The binder covers a stretch of β-sheet and its flanking loops on an ACT domain-containing protein from the PVC group, a surface where aromatic and aliphatic side chains lie among charged ones. All structures and binding effects described here were computed, and none was measured.

Target: MSNALCSVVKGKQISVFLDDKPGTLANVAAVLGSHHINIYALSLAEGIGHGYVRLVVNKHDEARQILHDAGELVMERDVLLLELSNQPGSLGVIAQVLSEKGINLDYAYCAGGPSVDKGLIVIKVDDTDKALEVLSTTH

Starting minibinder: HPSEEEVRKDLYRLILEFLERYVAQTGDVKFAELALKFMKVATNKSLLRLLHFALSESDINIPVPQEYYERYQ

The predicted pose of the binder on its target:
């Protein structure tokens, strides 16, 4: 685990409510890009009868306000941002460590490609502060 | 004259802003309890979808019971 986990920090995620119309995600990305906001990680998710997108960005508070002012329906939450070595099974090791400490992993998504040495992993757990402590002390 | 879609989206934005203020003043647990009670009895699917989004994607750590998904599939 310590060889795989390079860093862990608490971060923030923006969720944007999407209708089913084509181009809604493209518009969110365009609005953020026009304000020089970089998207570090993105995941499309499905709720009850609707879609939404989860975003981690370089300027969270600005991005949230920009999307809100553009008329988007947004929510935010705490997540953990992990830098992992791009090795097979790295996320599985993290999930096992959290499970052994009684921390539920609700979801995770990755940003990175096959040609990079490290990947950004976004995870949402039921107890963010405990998970941060656990992963920081065992890394 | 704003379209029906624009009015609905504006109303939903106001609802989310009100819920954020309510959580800040009263705590996550009271918000989640109220939202779950409304999800149990409400018949308006758009409102229920908004409430589910607010619970699942906000900084509230109370899981939505699985039975609520059955009402909207």
């Amino acid at each position: 685990m310590s060889n795989a986990l390079c860093s862990v920090v608490k971060g923030k995620q923006i969720s944007v409510f999407l209708d089913d119309k084509p181009g809604t995600l493209a518009n969110v990305a365009a609005v953020l890009g026009s304000h020089h906001i970089n998207i570090y990680a993105l995941s499309l998710a499905e709720g009850i009868g609707h879609g939404y997108v989860r975003l981690v960005v370089n300027k969270h508070d600005e991005a949230r306000q920009i999307l809100h002012d553009a008329g988007e329906l947004v929510m935010e939450r705490d997540v953990l941002l992990l830098e992992l070595s791009n090795q097979p099974g790295s996320l599985g090791v993290i999930a096992q460590v959290l499970s052994e400490k009684g921390i539920n992993l609700d979801y995770a998504y990755c940003a990175g490609g096959p040609s990079v040495d490290k990947g950004l992993i976004v995870i949402k757990v039921d107890d963010t502060d405990k998970a941060l402590e656990v992963l920081s002390t065992t890394h | 004259h704003p379209s029906e879609e624009e009015v609905r989206k504006d109303l939903y934005r106001l609802i989310l802003e009100f819920l954020e203020r309510y959580v800040a003043q009263t705590g996550d647990v009271k918000f989640a309890e109220l939202a779950l009670k409304f999800m149990k009895v409400a018949t308006n699917k758009s409102l229920l979808r908004l409430l589910h989004f607010a619970l699942s994607e906000s900084d509230i750590n109370i899981p939505v019971p699985q039975e609520y998904y059955e009402r909207y599939q």

Initially, binder helix 1 lay against target H68, L73 and M75. From helix 3, F53 rested on the sheet around target F17, Y52 and M75, while E57 hydrogen-bonded to target S15 and Y52 and formed a salt bridge with R54. Each trial mutated the template, the best design up to that point.

Trial 1, E5A with E57K, reduced predicted binding. The variant could not be placed reliably. Alanine could not keep E5's salt bridge to target K21, and lysine would face the like charge of target R54, so either mutation may have been responsible.

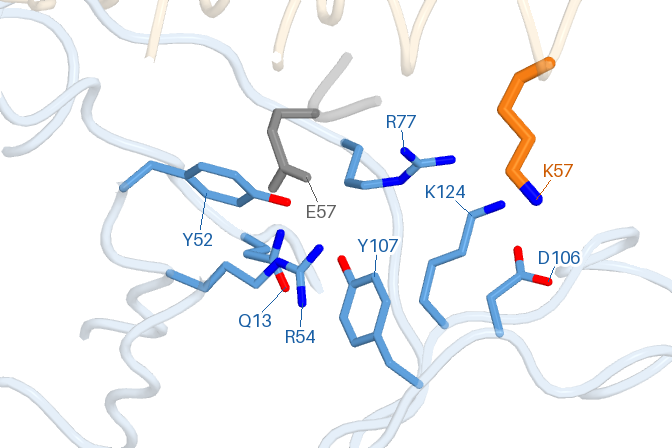
E57K overlaid on the earlier pose near target Y52, R54 and R77, with the old side chain gray, the new one orange and target residues blue. These views use one predicted model apiece and draw its polar contacts as dashes; some don't hold up in repeat predictions, and the text doesn't count them.

Trial 2, K9E with A54F, left predicted binding essentially unchanged. In helix 1, position 9 gave up packing against target L73 and put a negative charge near D19, while the phenylalanine in helix 3 settled against target M75, which alanine had only grazed. A loss and a gain may have cancelled, and neither mutation was kept.

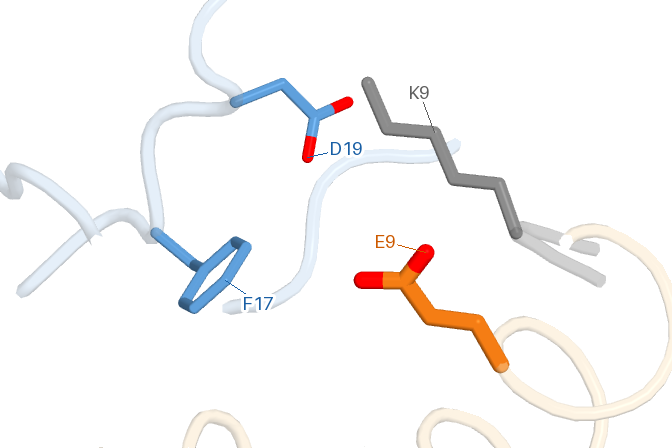
K9E near target F17 and D19, with the old binder overlaid on the new pose.

Trial 3 combined K9Y and E57Q and was superior by the score. Tyrosine preserved the contact with target L73, and also packed against and hydrogen-bonded to D19. Glutamine lost the salt bridge to target R54 but held S15 and reached M75 and R77. Their contributions could not be separated, and both entered the template.

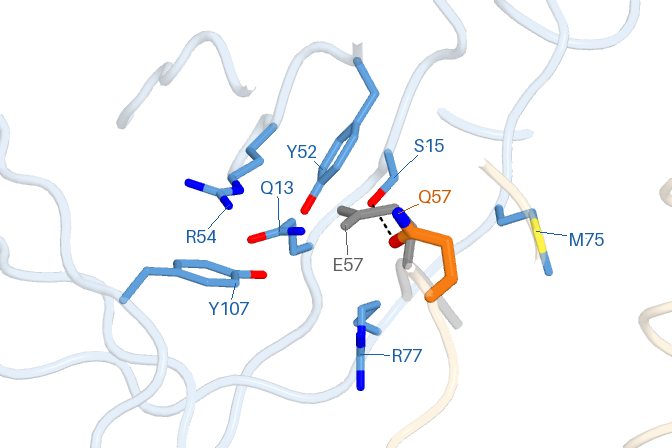
E57Q among target S15, Y52, R54, M75 and R77.

In trial 4, R13Q with Q57R was inferior by the score. No dependable pose emerged. R13 in helix 1 had lain against target H68, G71 and L73 and bonded to the G71 backbone, which a shorter glutamine might not reach. Arginine at 57 may also have been repelled by target R54 and R77.

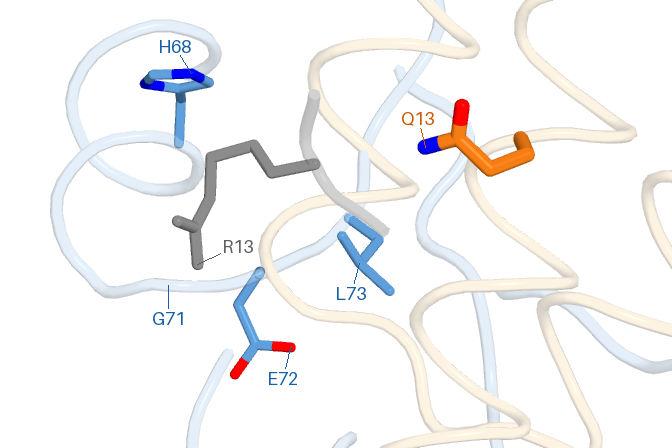
R13Q overlaid on the earlier pose beside target H68, G71 and L73.

Trial 5, Y12E with H52W, greatly reduced predicted binding. Y12 in helix 1 had touched target L73, and H52 in helix 3 had touched target H50. A charge beside leucine or an oversized ring beside histidine could be costly, but the variant's placement was too uncertain to tell.

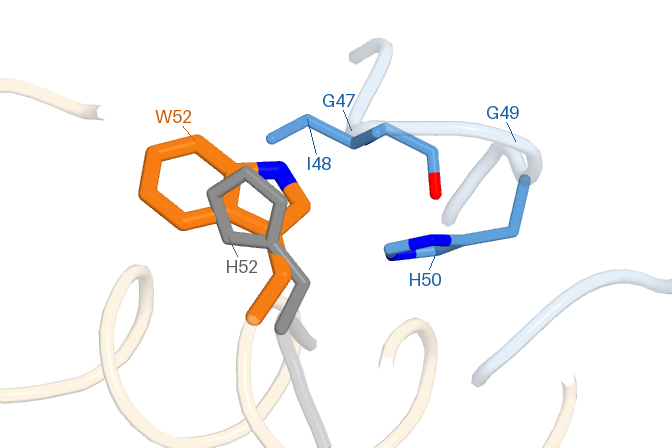
H52W beside target G47, I48, G49 and H50.

L16I and L50G, in trial 6, reduced predicted binding. The leucines had covered target L73 and M75 from helix 1 and F17 from helix 3, respectively. There was no trustworthy new pose, but isoleucine alters the packing shape, and glycine removes a side chain and tends to loosen a helix.

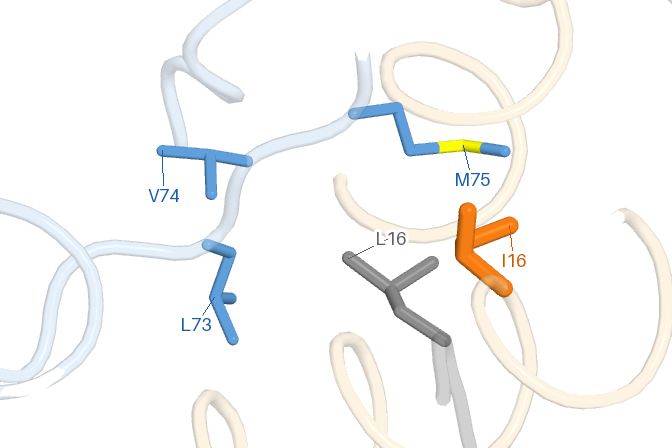
L16I overlaid on the earlier pose near target L73, V74 and M75.

Trial 7 introduced E17L and A54L, and predicted binding was greatly improved. The local contacts hardly explain this: position 17 in helix 1 lost its hydrogen bond to target H68 and found no lasting partner, while L54, like alanine, only brushed M75. The binder shifted, however. Its Y22 met target M75, D28 paired with target R64, and F31 in helix 2 reached target L73, while the E5 salt bridge and Y9 hydrogen bond disappeared. The mutations may together have favored a better seating, and both were carried forward.

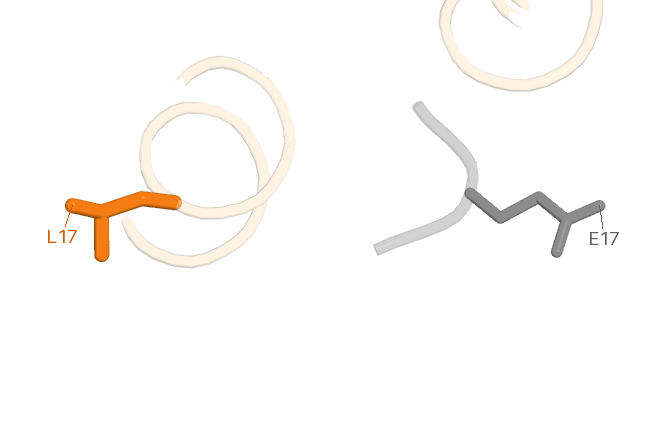
E17L with the old binder overlaid on the new pose and no target residue near enough to draw.

Trial 8, F31L with L50K, was far inferior by the score. F31 had spanned target L73, V74 and M75, whereas leucine made no persistent contact. Lysine still lay against target F17 and also reached L73, but brought a charge to a nonpolar patch. The binder moved again, losing the new Y22 and D28 interactions, and either mutation could have caused that.

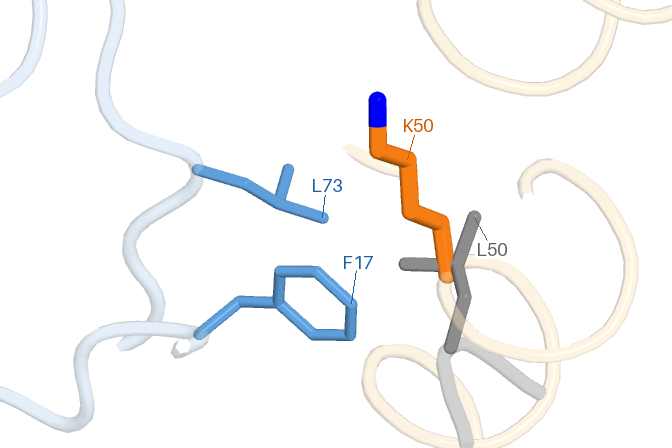
L50K beside target F17 and L73.

With R49H and L50Y in trial 9, predicted binding was sharply reduced. R49 in helix 3 had stretched along target F17, G49 and H50 and formed salt bridges with D19 and D20. Histidine lacks that reach and is mostly neutral, and tyrosine might crowd F17, though no reliable pose was available to confirm either idea.

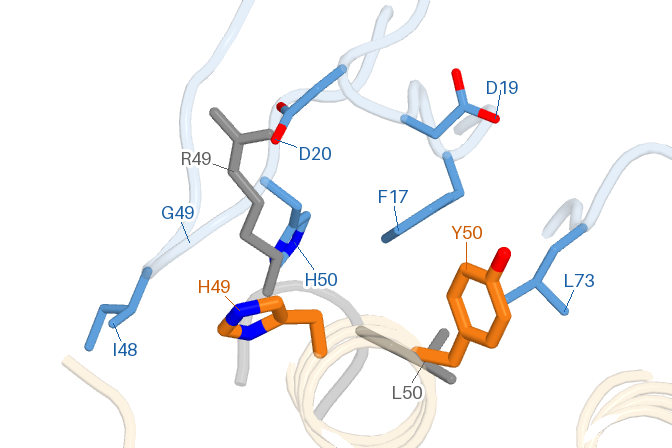
R49H and L50Y near target F17, D19, D20 and H50.

Trial 10, the reversion Q57E, improved predicted binding. Glutamate gave up glutamine's contacts with target M75 and R77 and its hydrogen bond to Y52, but kept the S15 bond and restored the R54 salt bridge. Binder R49 meanwhile exchanged its salt bridges to target D19 and D20 for one to E46, adding backbone bonds to L18 and H50. This isolated change suggests that the site prefers a negative charge, at least in the shifted pose. E57 stayed in the template.

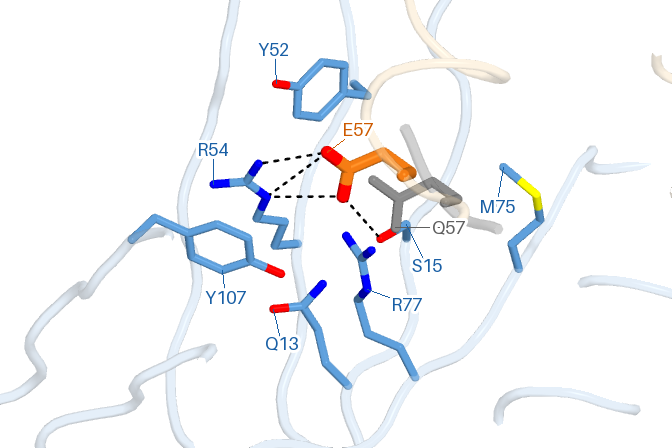
Q57E among target S15, Y52 and R54.

Trial 11 paired T26K with K30E and proved superior by the score. Position 26 in helix 1 had no stable target contact before or after. In helix 2, position 30 went from resting against target H68 to hydrogen-bonding with it, a natural role for a carboxylate. Binder F38 also gained target L73, and binder Q73 gained target I48. The new bond plausibly helped, but it was not tested alone, and both mutations were retained.

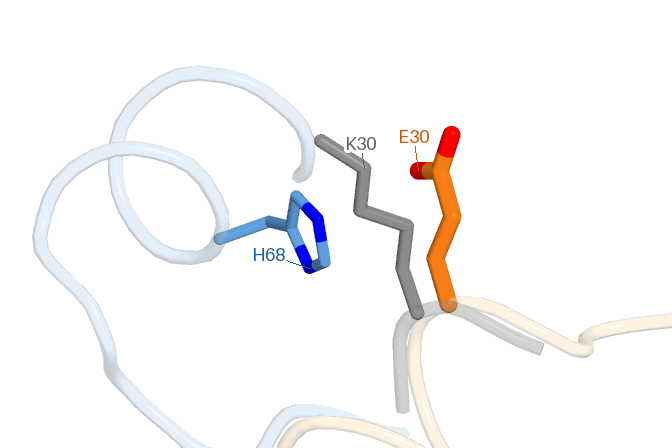
K30E beside target H68.

Trial 12, F38L with E57A, strongly reduced predicted binding. The binder had no well-defined placement. F38 in helix 2 had covered target F17, D19 and L73, so the pair probably weakened that packing while removing the carboxylate that held target S15 and R54.

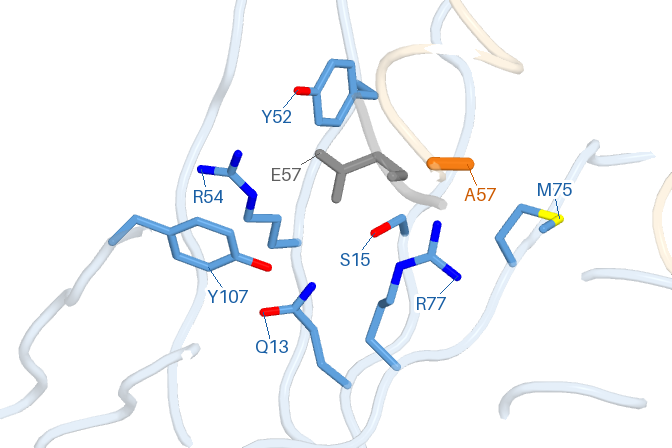
E57A near target S15, Y52 and R54.

In trial 13, L54N and S56T made the design far inferior by the score. L54 had by now been packing against target M75, and S56 had bonded to target Y52 and, through a backbone interaction, R77. The new pose was uncertain, but asparagine is a poor partner for methionine, and branched threonine may have disturbed the end of helix 3.

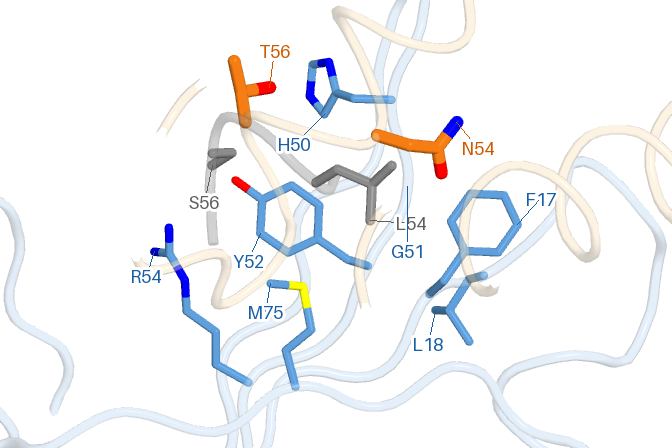
S56T and L54N overlaid on the earlier pose near target F17, Y52 and M75.

Trial 14 made E57D alone, and predicted binding was reduced. Aspartate kept the bond to target S15 and the salt bridge to R54 but no longer packed against Y52. Elsewhere, contacts with target I48 grew, while binder R49 lost target E46 and binder F38 lost target L73. Glutamate's extra methylene apparently mattered along with its charge.

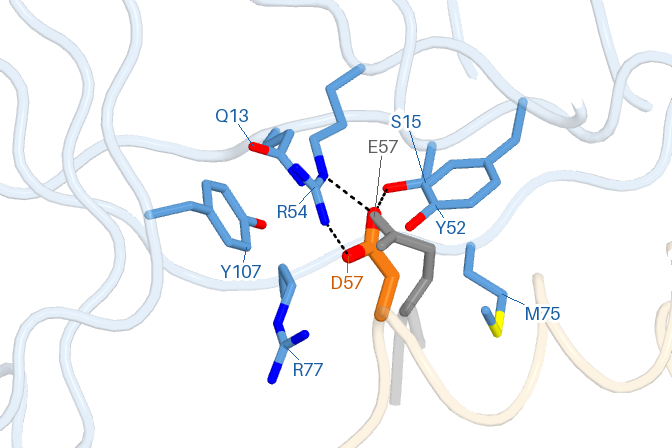
E57D among target S15, Y52 and R54.

L50Y by itself, in trial 15, greatly reduced predicted binding. Leucine had sat against target F17, and with tyrosine no convincing pose was found, perhaps because the rigid, polar-tipped ring did not fit. This mutation may thus have sufficed for the loss in trial 9, leaving the effect of R49H unresolved.

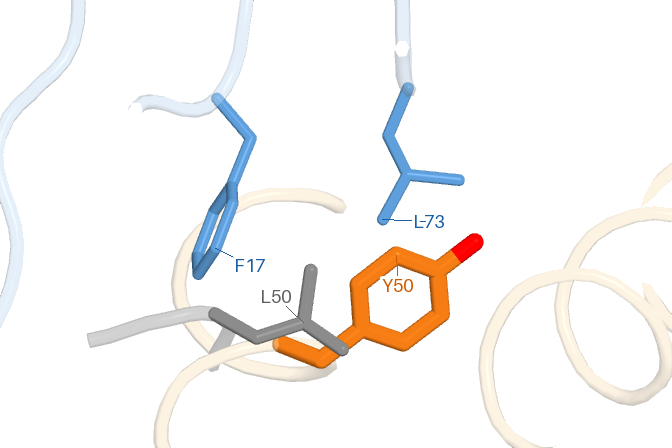
L50Y beside target F17 and L73.

Trial 16, F38W with L50I, was far inferior by the score. Both original side chains had met target F17, and the variant could not be positioned with confidence. Since both replacements are hydrophobic, size or branching at one or both positions was the likely problem.

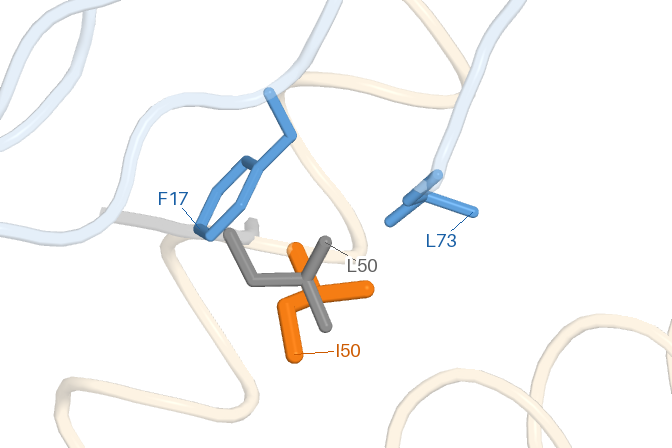
L50I beside target F17 and L73.

In trial 17, F38Y left predicted binding greatly reduced. Phenylalanine had touched target F17, D19 and L73, yet tyrosine held no consistent contact, and binder Q73 also let go of target I48. The added hydroxyl presumably lacked room or was costly to bury.

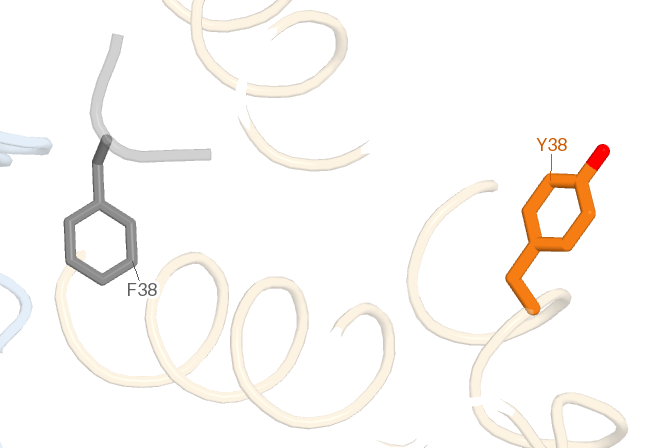
F38Y with the old binder overlaid on the new pose and no target residue near enough to draw.

The best design was the template from trial 11, carrying K9Y, E17L, T26K, K30E and A54L. It was far superior to the start by the score, and its interface was predicted with confidence.

Final design: HPSEEEVRYDLYRLILLFLERYVAQKGDVEFAELALKFMKVATNKSLLRLLHFLLSESDINIPVPQEYYERYQ

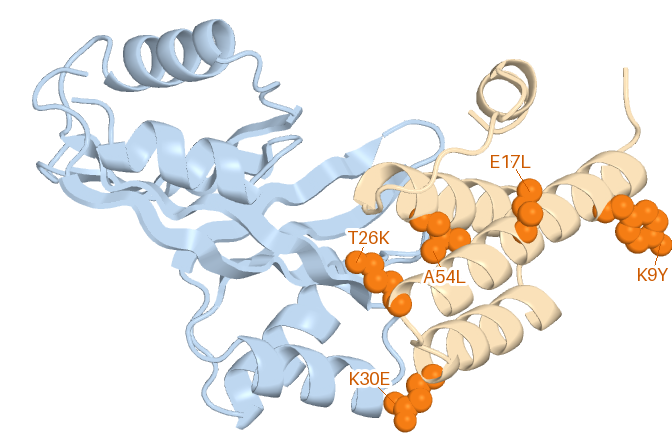
The final complex, with the target pale blue, the binder pale orange and side chains that differ from the start as orange spheres.

The predictions favor a binder that covers target F17, L73 and M75 with closely fitted, largely nonpolar side chains, here Y22, F31, F38, L50, F53 and L54. The clearest preferences are phenylalanine at 38 and leucine at 50, where tyrosine alone was very costly. F53 lies centrally but was never varied.

Around that patch, they favor matched polar partners, with the firmest evidence for glutamate at 57, which pairs with target R54 and is long enough to lie against Y52. In the model, binder R49 also engages target E46 and nearby backbone, E30 bonds to target H68, and S56 bonds to target Y52, though none was tested singly. The predictions argue against a shorter side chain at 57 and, less directly, against a positive charge there, polar groups on the nonpolar patch, and treating hydrophobic residues as interchangeable.